The starting design is a nanobody (VHH) of 112 residues. Its target is a predicted RNA-binding protein from Acidobacteriota with a PUA-like domain, and the sequence shown may be only one domain of it.

Target sequence: MPYLLKSEPDKYSYDDLLRDGETTWDGIKNNQALIYLRNMKKGEKLVIYHSNVGKAAIGTASVVSNGTDPDDPKTPIVRIKPGKRLKREKTLDDLRNSPLFTDSLLFRQFRLSVVPITDEQYDWLVHG

Starting design: EVQLVESGGGLVQAGGSLRLSCVASGITSLSAHMAWYRQPPGNERDWVATIFNSDTDSADSVKGRFTVSRDNAKNTLYLQMNSLEPEDTATYYCWDLKYQIWGQGTLVTVSS

Modelled complex:
Amino acid sequence: MPYLLKSEPDKYSYDDLLRDGETTWDGIKNNQALIYLRNMKKGEKLVIYHSNVGKAAIGTASVVSNGTDPDDPKTPIVRIKPGKRLKREKTLDDLRNSPLFTDSLLFRQFRLSVVPITDEQYDWLVHG
Amino acid sequence: EVQLVESGGGLVQAGGSLRLSCVASGITSLSAHMAWYRQPPGNERDWVATIFNSDTDSADSVKGRFTVSRDNAKNTLYLQMNSLEPEDTATYYCWDLKYQIWGQGTLVTVSS
């Protein structure tokens, strides 16, 4: 199952991810977001979405590993690596105008920073 | 076509319990990823609890009182609600993460 990951570009941008080559996706405290993170599998498809400023899907990523911190077992240690910058960014307005996202958690829960998406939604973000 | 139908709502006294059911049709087995939401009168729809594979978690406001579970043989998702409070009054919706579809909702009213 693919996921959309929100990041504020002033704090951690897609360019930062490209520069780093791999990072731990951390700072998540929301119980709903944590259950999604705990269930990510190696090789799972990701889309990085810039929130707050320049609200758009920017590029792809993938899960490298998912581990457990023995001192905090509810908070996973998820490592990701960048894929490719999208040929065309998909803005928040583009998503609003897409019938694929009508009932998406992206709009129903705007504060949710780890958003499960369908394979069809992923394909549209990447290729549409 | 996959459809979700909630039931088990009604009027209950504060401190009471209810079990909500969400029956899925149009599929051979329940999706591994399902959730309960609620919409209090005049408010937005809020997350209540998620079952994701064998993992479960819930919103802090209901943790310890509400438990999500499923019966795959019956294609049914459950929400066990204990120690109900008037603030739990809402229409409860089940949501399938895979198909991104909502049920019609079931009303729960908790009286003081």
């Amino acid at each position: 199952m693919p996921y959309l990951l929100k990041s504020e570009p002033d704090k951690y941008s897609y360019d930062d991810l490209l520069r780093d080559g791999e990072t731990t996706w951390d700072g998540i405290k929301n119980n709903q977001a944590l259950i999604y993170l705990r269930n990510m599998k190696k090789g799972e498809k990701l889309v990085i979405y810039h929130s707050n400023v320049g609200k758009a899907a920017i590029g792809t990523a993938s899960v490298v590993s998912n581990g457990t911190d023995p001192d905090d077992p509810k908070t996973p240690i998820v490592r990701i690596k960048p894929g490719k910058r999208l040929k065309r960014e998909k803005t928040l307005d583009d998503l609003r105008n897409s019938p694929l996202f009508t009932d998406s958690l992206l709009f129903r829960q705007f504060r949710l920073s780890v958003v499960p998406i369908t394979d069809e939604q992923y394909d549209w973000l990447v290729h549409g | 076509e996959v459809q979700l139908v909630e039931s088990g709502g009604g009027l209950v006294q504060a401190g009471g319990s209810l079990r909500l059911s969400c029956v899925a049709s149009g599929i051979t087995s329940l999706s591994a990823h399902m959730a309960w939401y609620r919409q209090p009168p005049g408010n937005e729809r809020d997350w209540v609890a998620t079952i994701f594979n064998s993992d479960t978690d819930s919103a802090d406001s209901v943790k310890g009182r509400f438990t999500v579970s499923r019966d795959n043989a019956k294609n049914t998702l459950y929400l066990q609600m204990n120690s109900l409070e008037p603030e739990d009054t809402a229409t409860y919706y089940c949501w399938d993460l895979k198909y991104q579809i909502w049920g019609q909702g079931t009303l729960v009213t908790v009286s003081s």

Every structure and binding effect described here is computed, and none is measured. Numbering runs sequentially along each chain rather than following an antibody scheme.

The binder's CDR2 lies along a target helix carrying N31, I35, Y36, R38 and N39. Binder T50 and F52 rest against I35, while binder D55 and D57 both form salt bridges with R38. From CDR1, H33 touches the target's M1. In CDR3, W95 meets target L105, and L97 meets target M1 and P116. The framework also takes part, with Y37 and W47 reaching target Q32.

Each round applies mutations to the running best, which at first is this design.

## Round 1: binder positions 53 and 97

In the N53R and L97F variant, predicted recognition of the target improves over the starting design. F97 keeps leucine's contacts with target M1 and P116 and extends to I117 and T118. R53 trades a glancing contact with target N39 for a place near the target's like-charged K41, so the larger nonpolar surface at 97 is the likelier source of the gain. Binder H33 also shifts from target M1 to Y36 and P116. Both mutations are carried forward.

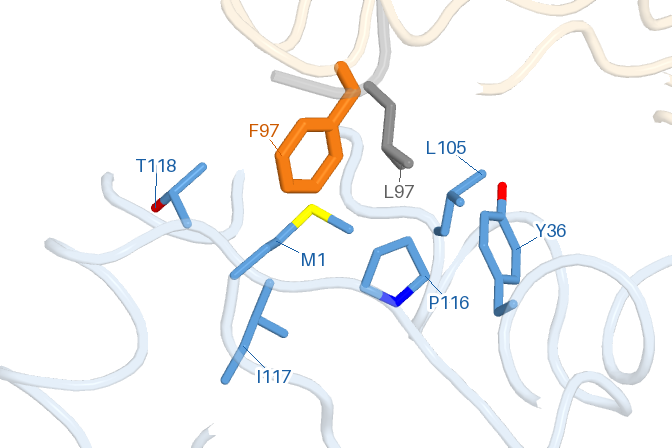
L97F, with the old side chain in gray, the new one in orange, and target residues including M1, P116, I117 and T118 in blue. These views use one predicted model apiece and draw its polar contacts as dashes; the discussion ignores those that don't recur across predictions.

## Round 2: binder positions 57 and 97

If D57Y and F97I are applied, binding is expected to fall sharply. The variant cannot be placed reliably on the target, so its contacts are unknown. Tyrosine cannot keep the salt bridge to target R38, and isoleucine lacks the ring that reached target T118, but the cause remains open. Neither mutation is kept.

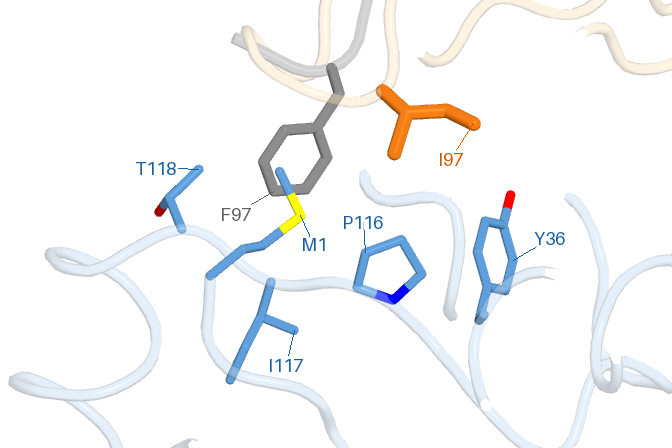
F97I beside target M1, Y36, P116, I117 and T118.

## Round 3: binder positions 52 and 53

Next come F52L and R53G, and predicted affinity improves. L52 still touches target M1, Y36 and N39, though it leaves I35. G53 makes no lasting contact, but it removes the positive charge near target K41. Relief of that repulsion may help, as may the slimmer side chain at 52. Binder H33 regains target M1, and this variant becomes the running best.

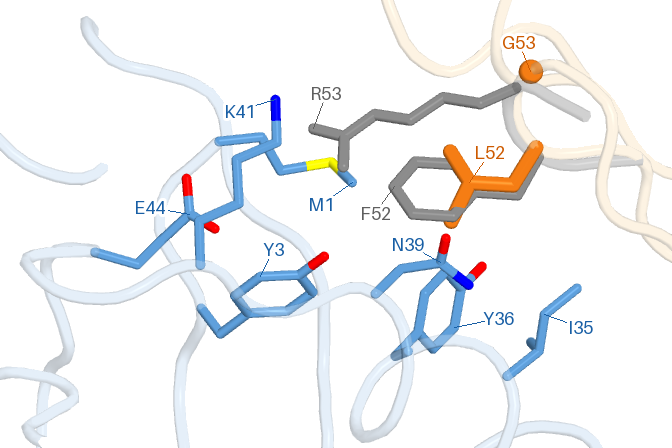
F52L and R53G, with target residues including M1, I35, Y36, N39 and K41.

## Round 4: binder positions 55 and 57

The thing to know about D55Y and D57N is that together they greatly weaken the modelled interaction. Both new side chains still lie against target I35, but neither forms a salt bridge with target R38, and the hydrogen bond from 55 to target N39 disappears. Leaving that arginine without either acidic partner is a plausible cause. The running best stands.

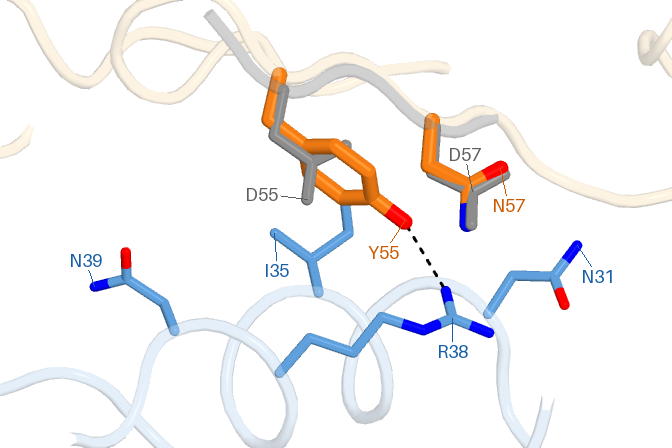
D55Y and D57N beside target N31, I35, R38 and N39.

## Round 5: binder positions 52 and 55

With L52I and D55F, predicted recognition is far poorer than in the running best. I52 loses target M1. F55 stays against target I35, but its nonpolar ring cannot replace aspartate's bonds to R38 and N39. Binder D57 and S58 also lose hold of target N31, suggesting a wider disturbance of CDR2. The pair is dropped.

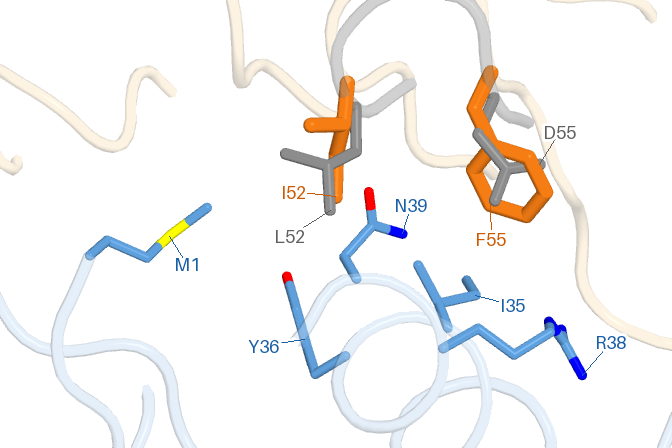
L52I and D55F beside target M1, I35, Y36, R38 and N39.

## Round 6: binder positions 57 and 100

Applying D57E and Q100S leaves predicted binding roughly flat. The longer glutamate preserves aspartate's contacts with target N31 and I35 and its salt bridge to R38. S100 gives up target T118 and a hydrogen bond to Q121, and only grazes D103, so those glutamine contacts appear dispensable here. The running best is unchanged.

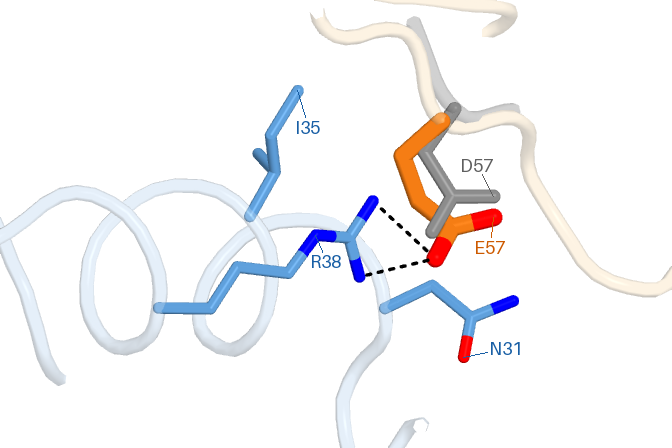
D57E beside target N31, I35 and R38.

## Round 7: binder positions 55 and 95

This round brings D55V and W95T, and computed affinity worsens greatly. Neither new residue keeps a stable contact: position 55 loses target I35, R38 and N39, and position 95 loses target L105. Binder F97 now touches L105, apparently without making up for the lost polar bonds and tryptophan ring. Both mutations are discarded.

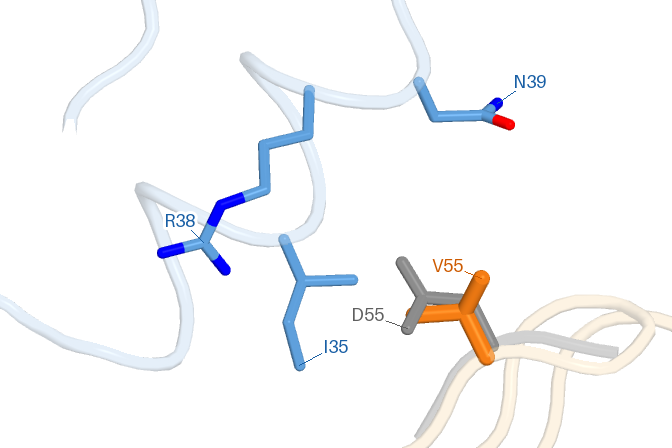
D55V beside target I35, R38 and N39.

## Round 8: binder positions 50 and 58

Together, T50D and S58T are predicted to weaken the interaction severely, and no dependable bound arrangement emerges. Binder T50 had rested against target I35, a nonpolar neighbor that probably suits a charge poorly. Binder S58 had made a backbone hydrogen bond to target N31, which a branched side chain might disturb. Neither mutation is kept.

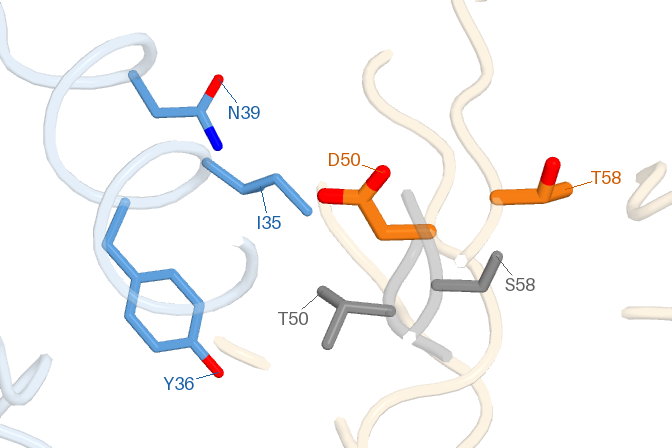
T50D and S58T, with target I35, Y36 and N39.

## Round 9: binder positions 52 and 97

In the L52Y and F97S variant, modelled recognition falls far below that of the running best. Y52 gains a hydrogen bond to target Y3 and contact with I35, but leaves M1 and Y36. S97 retains only target M1, giving up P116, I117 and T118. The new hydrogen bond seems a poor exchange for so much lost packing, and the pair is set aside.

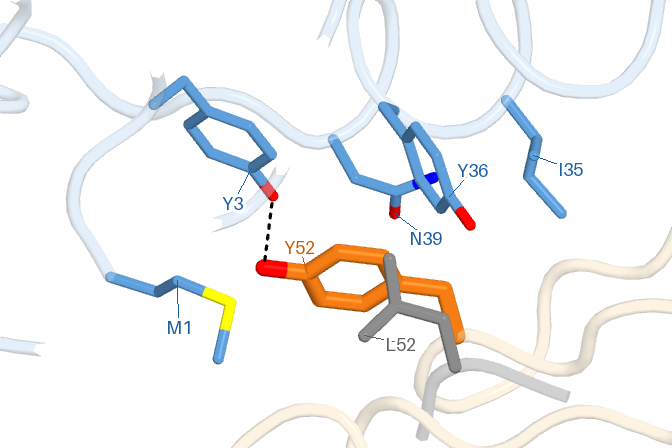
L52Y beside target M1, Y3, I35, Y36 and N39.

## Round 10: binder positions 33 and 97

If H33L and F97L are applied, binding is expected to stay about level. L33 covers target M1, Y36 and P116 as histidine did, without the hydrogen bond to Y36. L97 holds target M1, P116 and I117 but falls short of T118. Both changes may be minor, or one may offset the other. The running best stays.

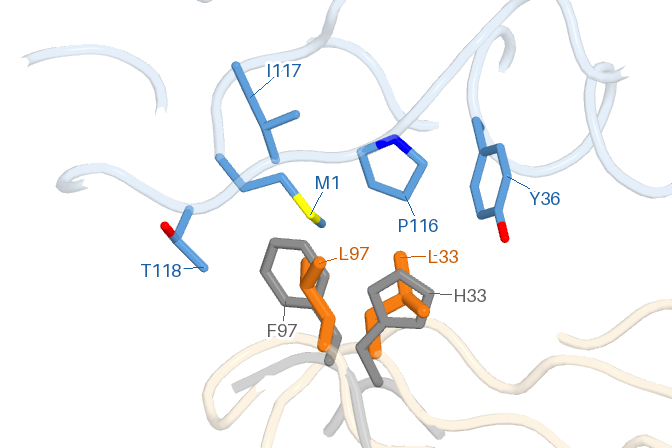
F97L and H33L beside target M1, Y36, P116, I117 and T118.

## Round 11: binder positions 33 and 58

The mutations are H33R and S58K, and predicted affinity drops steeply. The complex is too uncertain to yield contacts. Arginine may sit badly in the largely nonpolar patch of target M1, Y36 and P116, while lysine adds positive charge near a target helix that already carries R38. Neither is carried forward.

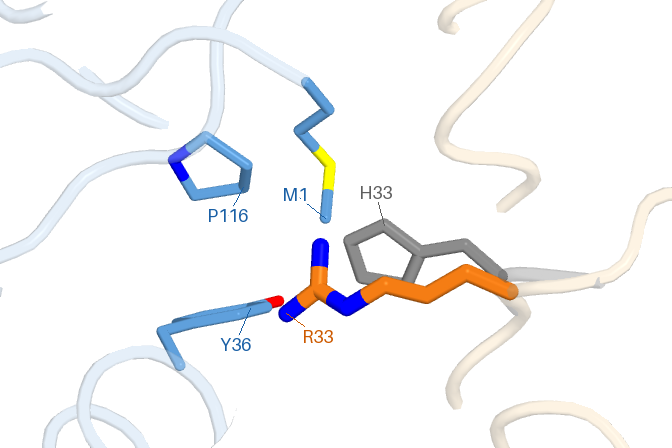
H33R beside target M1, Y36 and P116, with the variant laid onto the earlier design's pose.

## Round 12: binder positions 57 and 97

The pairing of D57A and F97H leaves the modelled interaction much as it was. A57 touches only target I35, giving up N31 and the salt bridge to R38. H97 keeps a ring against target M1, P116 and I117 but misses T118. The acid at 57 therefore looks expendable, at least while binder D55 is present. The running best holds.

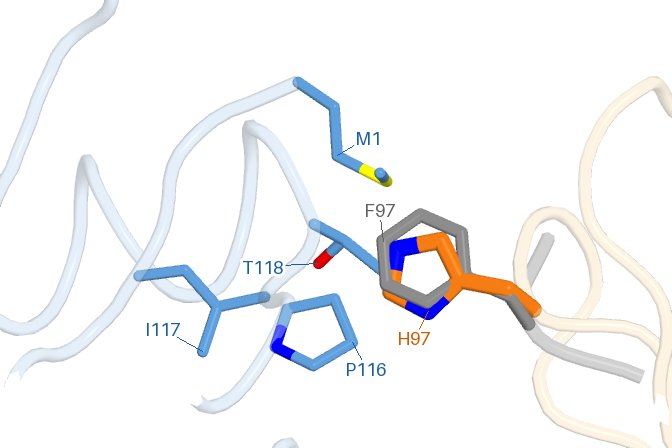
F97H beside target M1, P116, I117 and T118.

## Round 13: binder positions 56 and 95

With T56R and W95G, predicted recognition is poorer than in the running best. R56, like the threonine before it, only brushes target I35 and R38, while G95 loses target L105. Binder D57 also loses its salt bridge to R38. The missing ring and the added positive charge could each contribute. The pair is dropped.

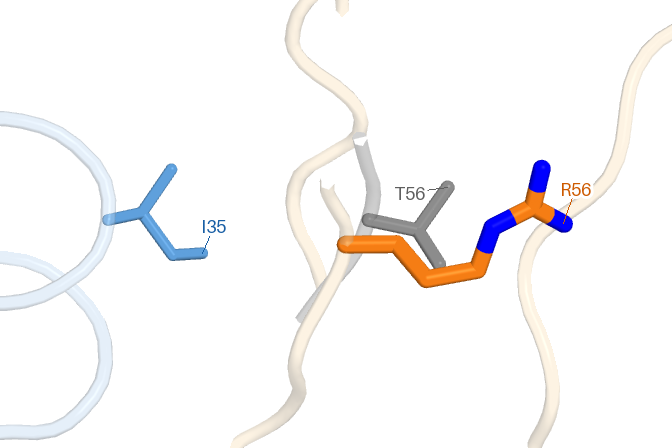
T56R beside target I35.

## Round 14: binder positions 33 and 57

Applying H33L and D57A raises predicted binding. L33 lies against target M1, Y36 and P116, and A57 against target I35. Binder L52 shifts from target M1 and Y36 toward I35.

Each mutation has already appeared in a neutral pair that also replaced F97, so losing that phenylalanine may have masked a benefit. Trading polar groups for nonpolar ones beside greasy surfaces could lower the cost of shedding water, though the contacts alone do not explain the gain. Both mutations join the running best.

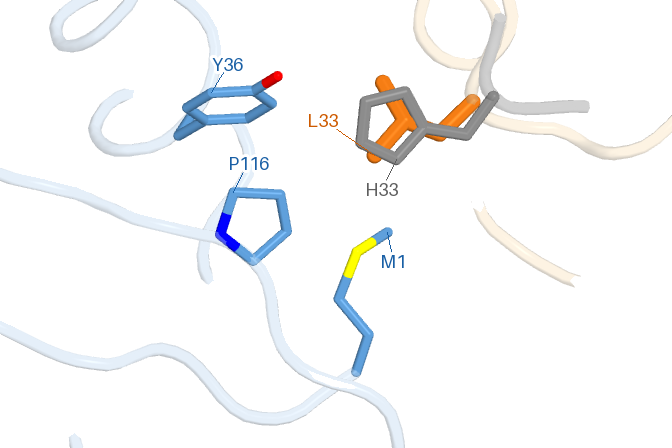
H33L beside target M1, Y36 and P116.

## Round 15: binder positions 33 and 52

Next are L33A and L52P, and computed affinity worsens markedly, with no trustworthy placement on the target. Alanine is probably too short to cover target M1, Y36 and P116. Proline removes the leucine lying against target I35 and N39 and may also distort the CDR2 backbone. Both leucines stay.

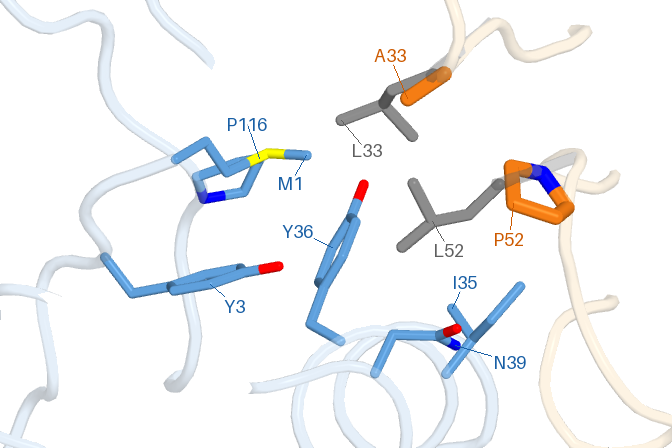
L52P and L33A near target M1, I35, Y36, N39 and P116, with the variant laid onto the earlier design's pose.

## Round 16: binder positions 55 and 95

The thing to know about D55K and W95Y is that they greatly weaken the predicted interaction. How the variant would sit is unresolved. Lysine reverses the charge facing target R38, which could turn attraction into repulsion, and tyrosine offers a smaller ring to target L105. The running best is retained.

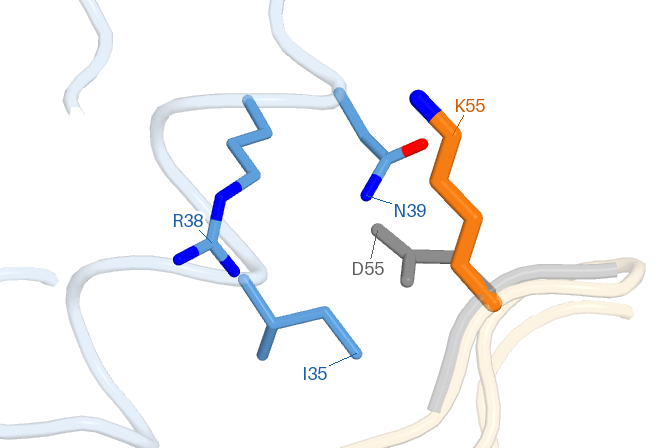
D55K beside target I35, R38 and N39.

## Round 17: binder positions 55 and 58

In the D55Y and S58A variant, modelled recognition is far poorer than in the running best. A58 preserves the backbone hydrogen bond to target N31. Y55 touches target I35 but loses the bonds to R38 and N39, and binder T56 loses its backbone hydrogen bond to R38. This points toward position 55, without isolating it. Neither mutation is kept.

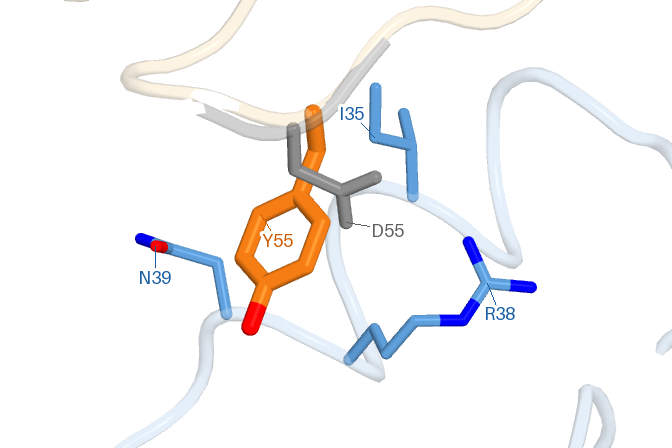
D55Y beside target I35, R38 and N39.

## Round 18: binder positions 57 and 97

If A57V and F97L are applied, binding is expected to go down sharply. V57 adds contact with target N31, but binder W47 and S58 lose theirs, and binder T56 loses its backbone bond to target R38. L97 again misses target T118. Since F97L was tolerated in round 10, the branched valine may be unsettling CDR2. The pair is discarded.

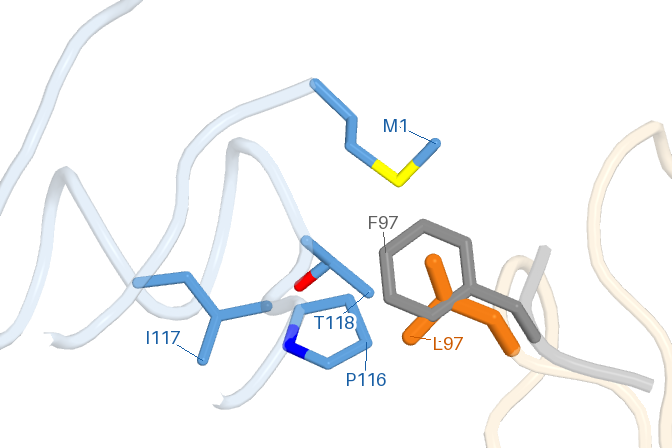
F97L beside target M1, P116, I117 and T118.

## What the target wants

The overall best is the round 14 design, which differs from the start by H33L, F52L, N53G, D57A and L97F. It is predicted to bind far better than the start, and its modelled interface is confident.

Final design: EVQLVESGGGLVQAGGSLRLSCVASGITSLSALMAWYRQPPGNERDWVATILGSDTASADSVKGRFTVSRDNAKNTLYLQMNSLEPEDTATYYCWDFKYQIWGQGTLVTVSS

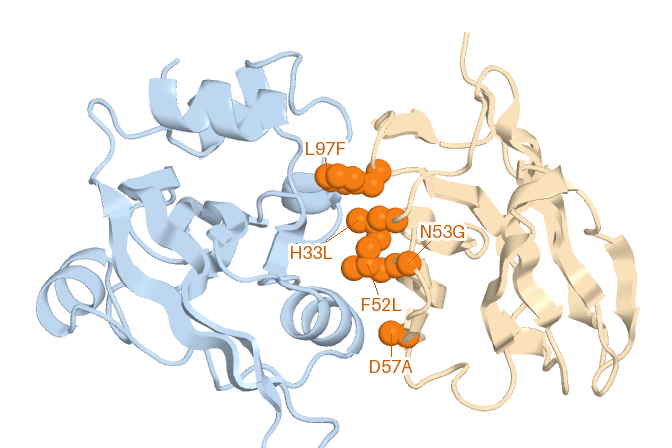
The final complex, with the target in pale blue, the binder in pale orange and the side chains that differ from the start as orange spheres.

Because mutations came in pairs, preferences at single positions are inferences. Along the target's helix, the predictions favor aspartate at binder position 55, bonded to target R38 and N39. Every variant that replaced it fared far worse. Around target I35, they favor modest side chains on the binder: T50, L52 and A57, though an acid at 57 is also tolerated. Binder S58 and D60 hydrogen-bond to target N31, and framework Y37 and W47 engage target Q32.

On the neighboring surface, the predictions favor nonpolar cover. Binder L33 lies over target M1, Y36 and P116, binder F97 extends to target I117 and T118, and binder W95 meets target L105. Binder Q100 appears more forgiving.

The predictions argue against removing the acid at binder 55, shrinking 95, placing very small side chains at 33 or 97, and putting tyrosine or valine at 57. They also discourage proline at 52, a charge at 50, and added positive charge at 33 or in CDR2, which faces the target's R38 and K41.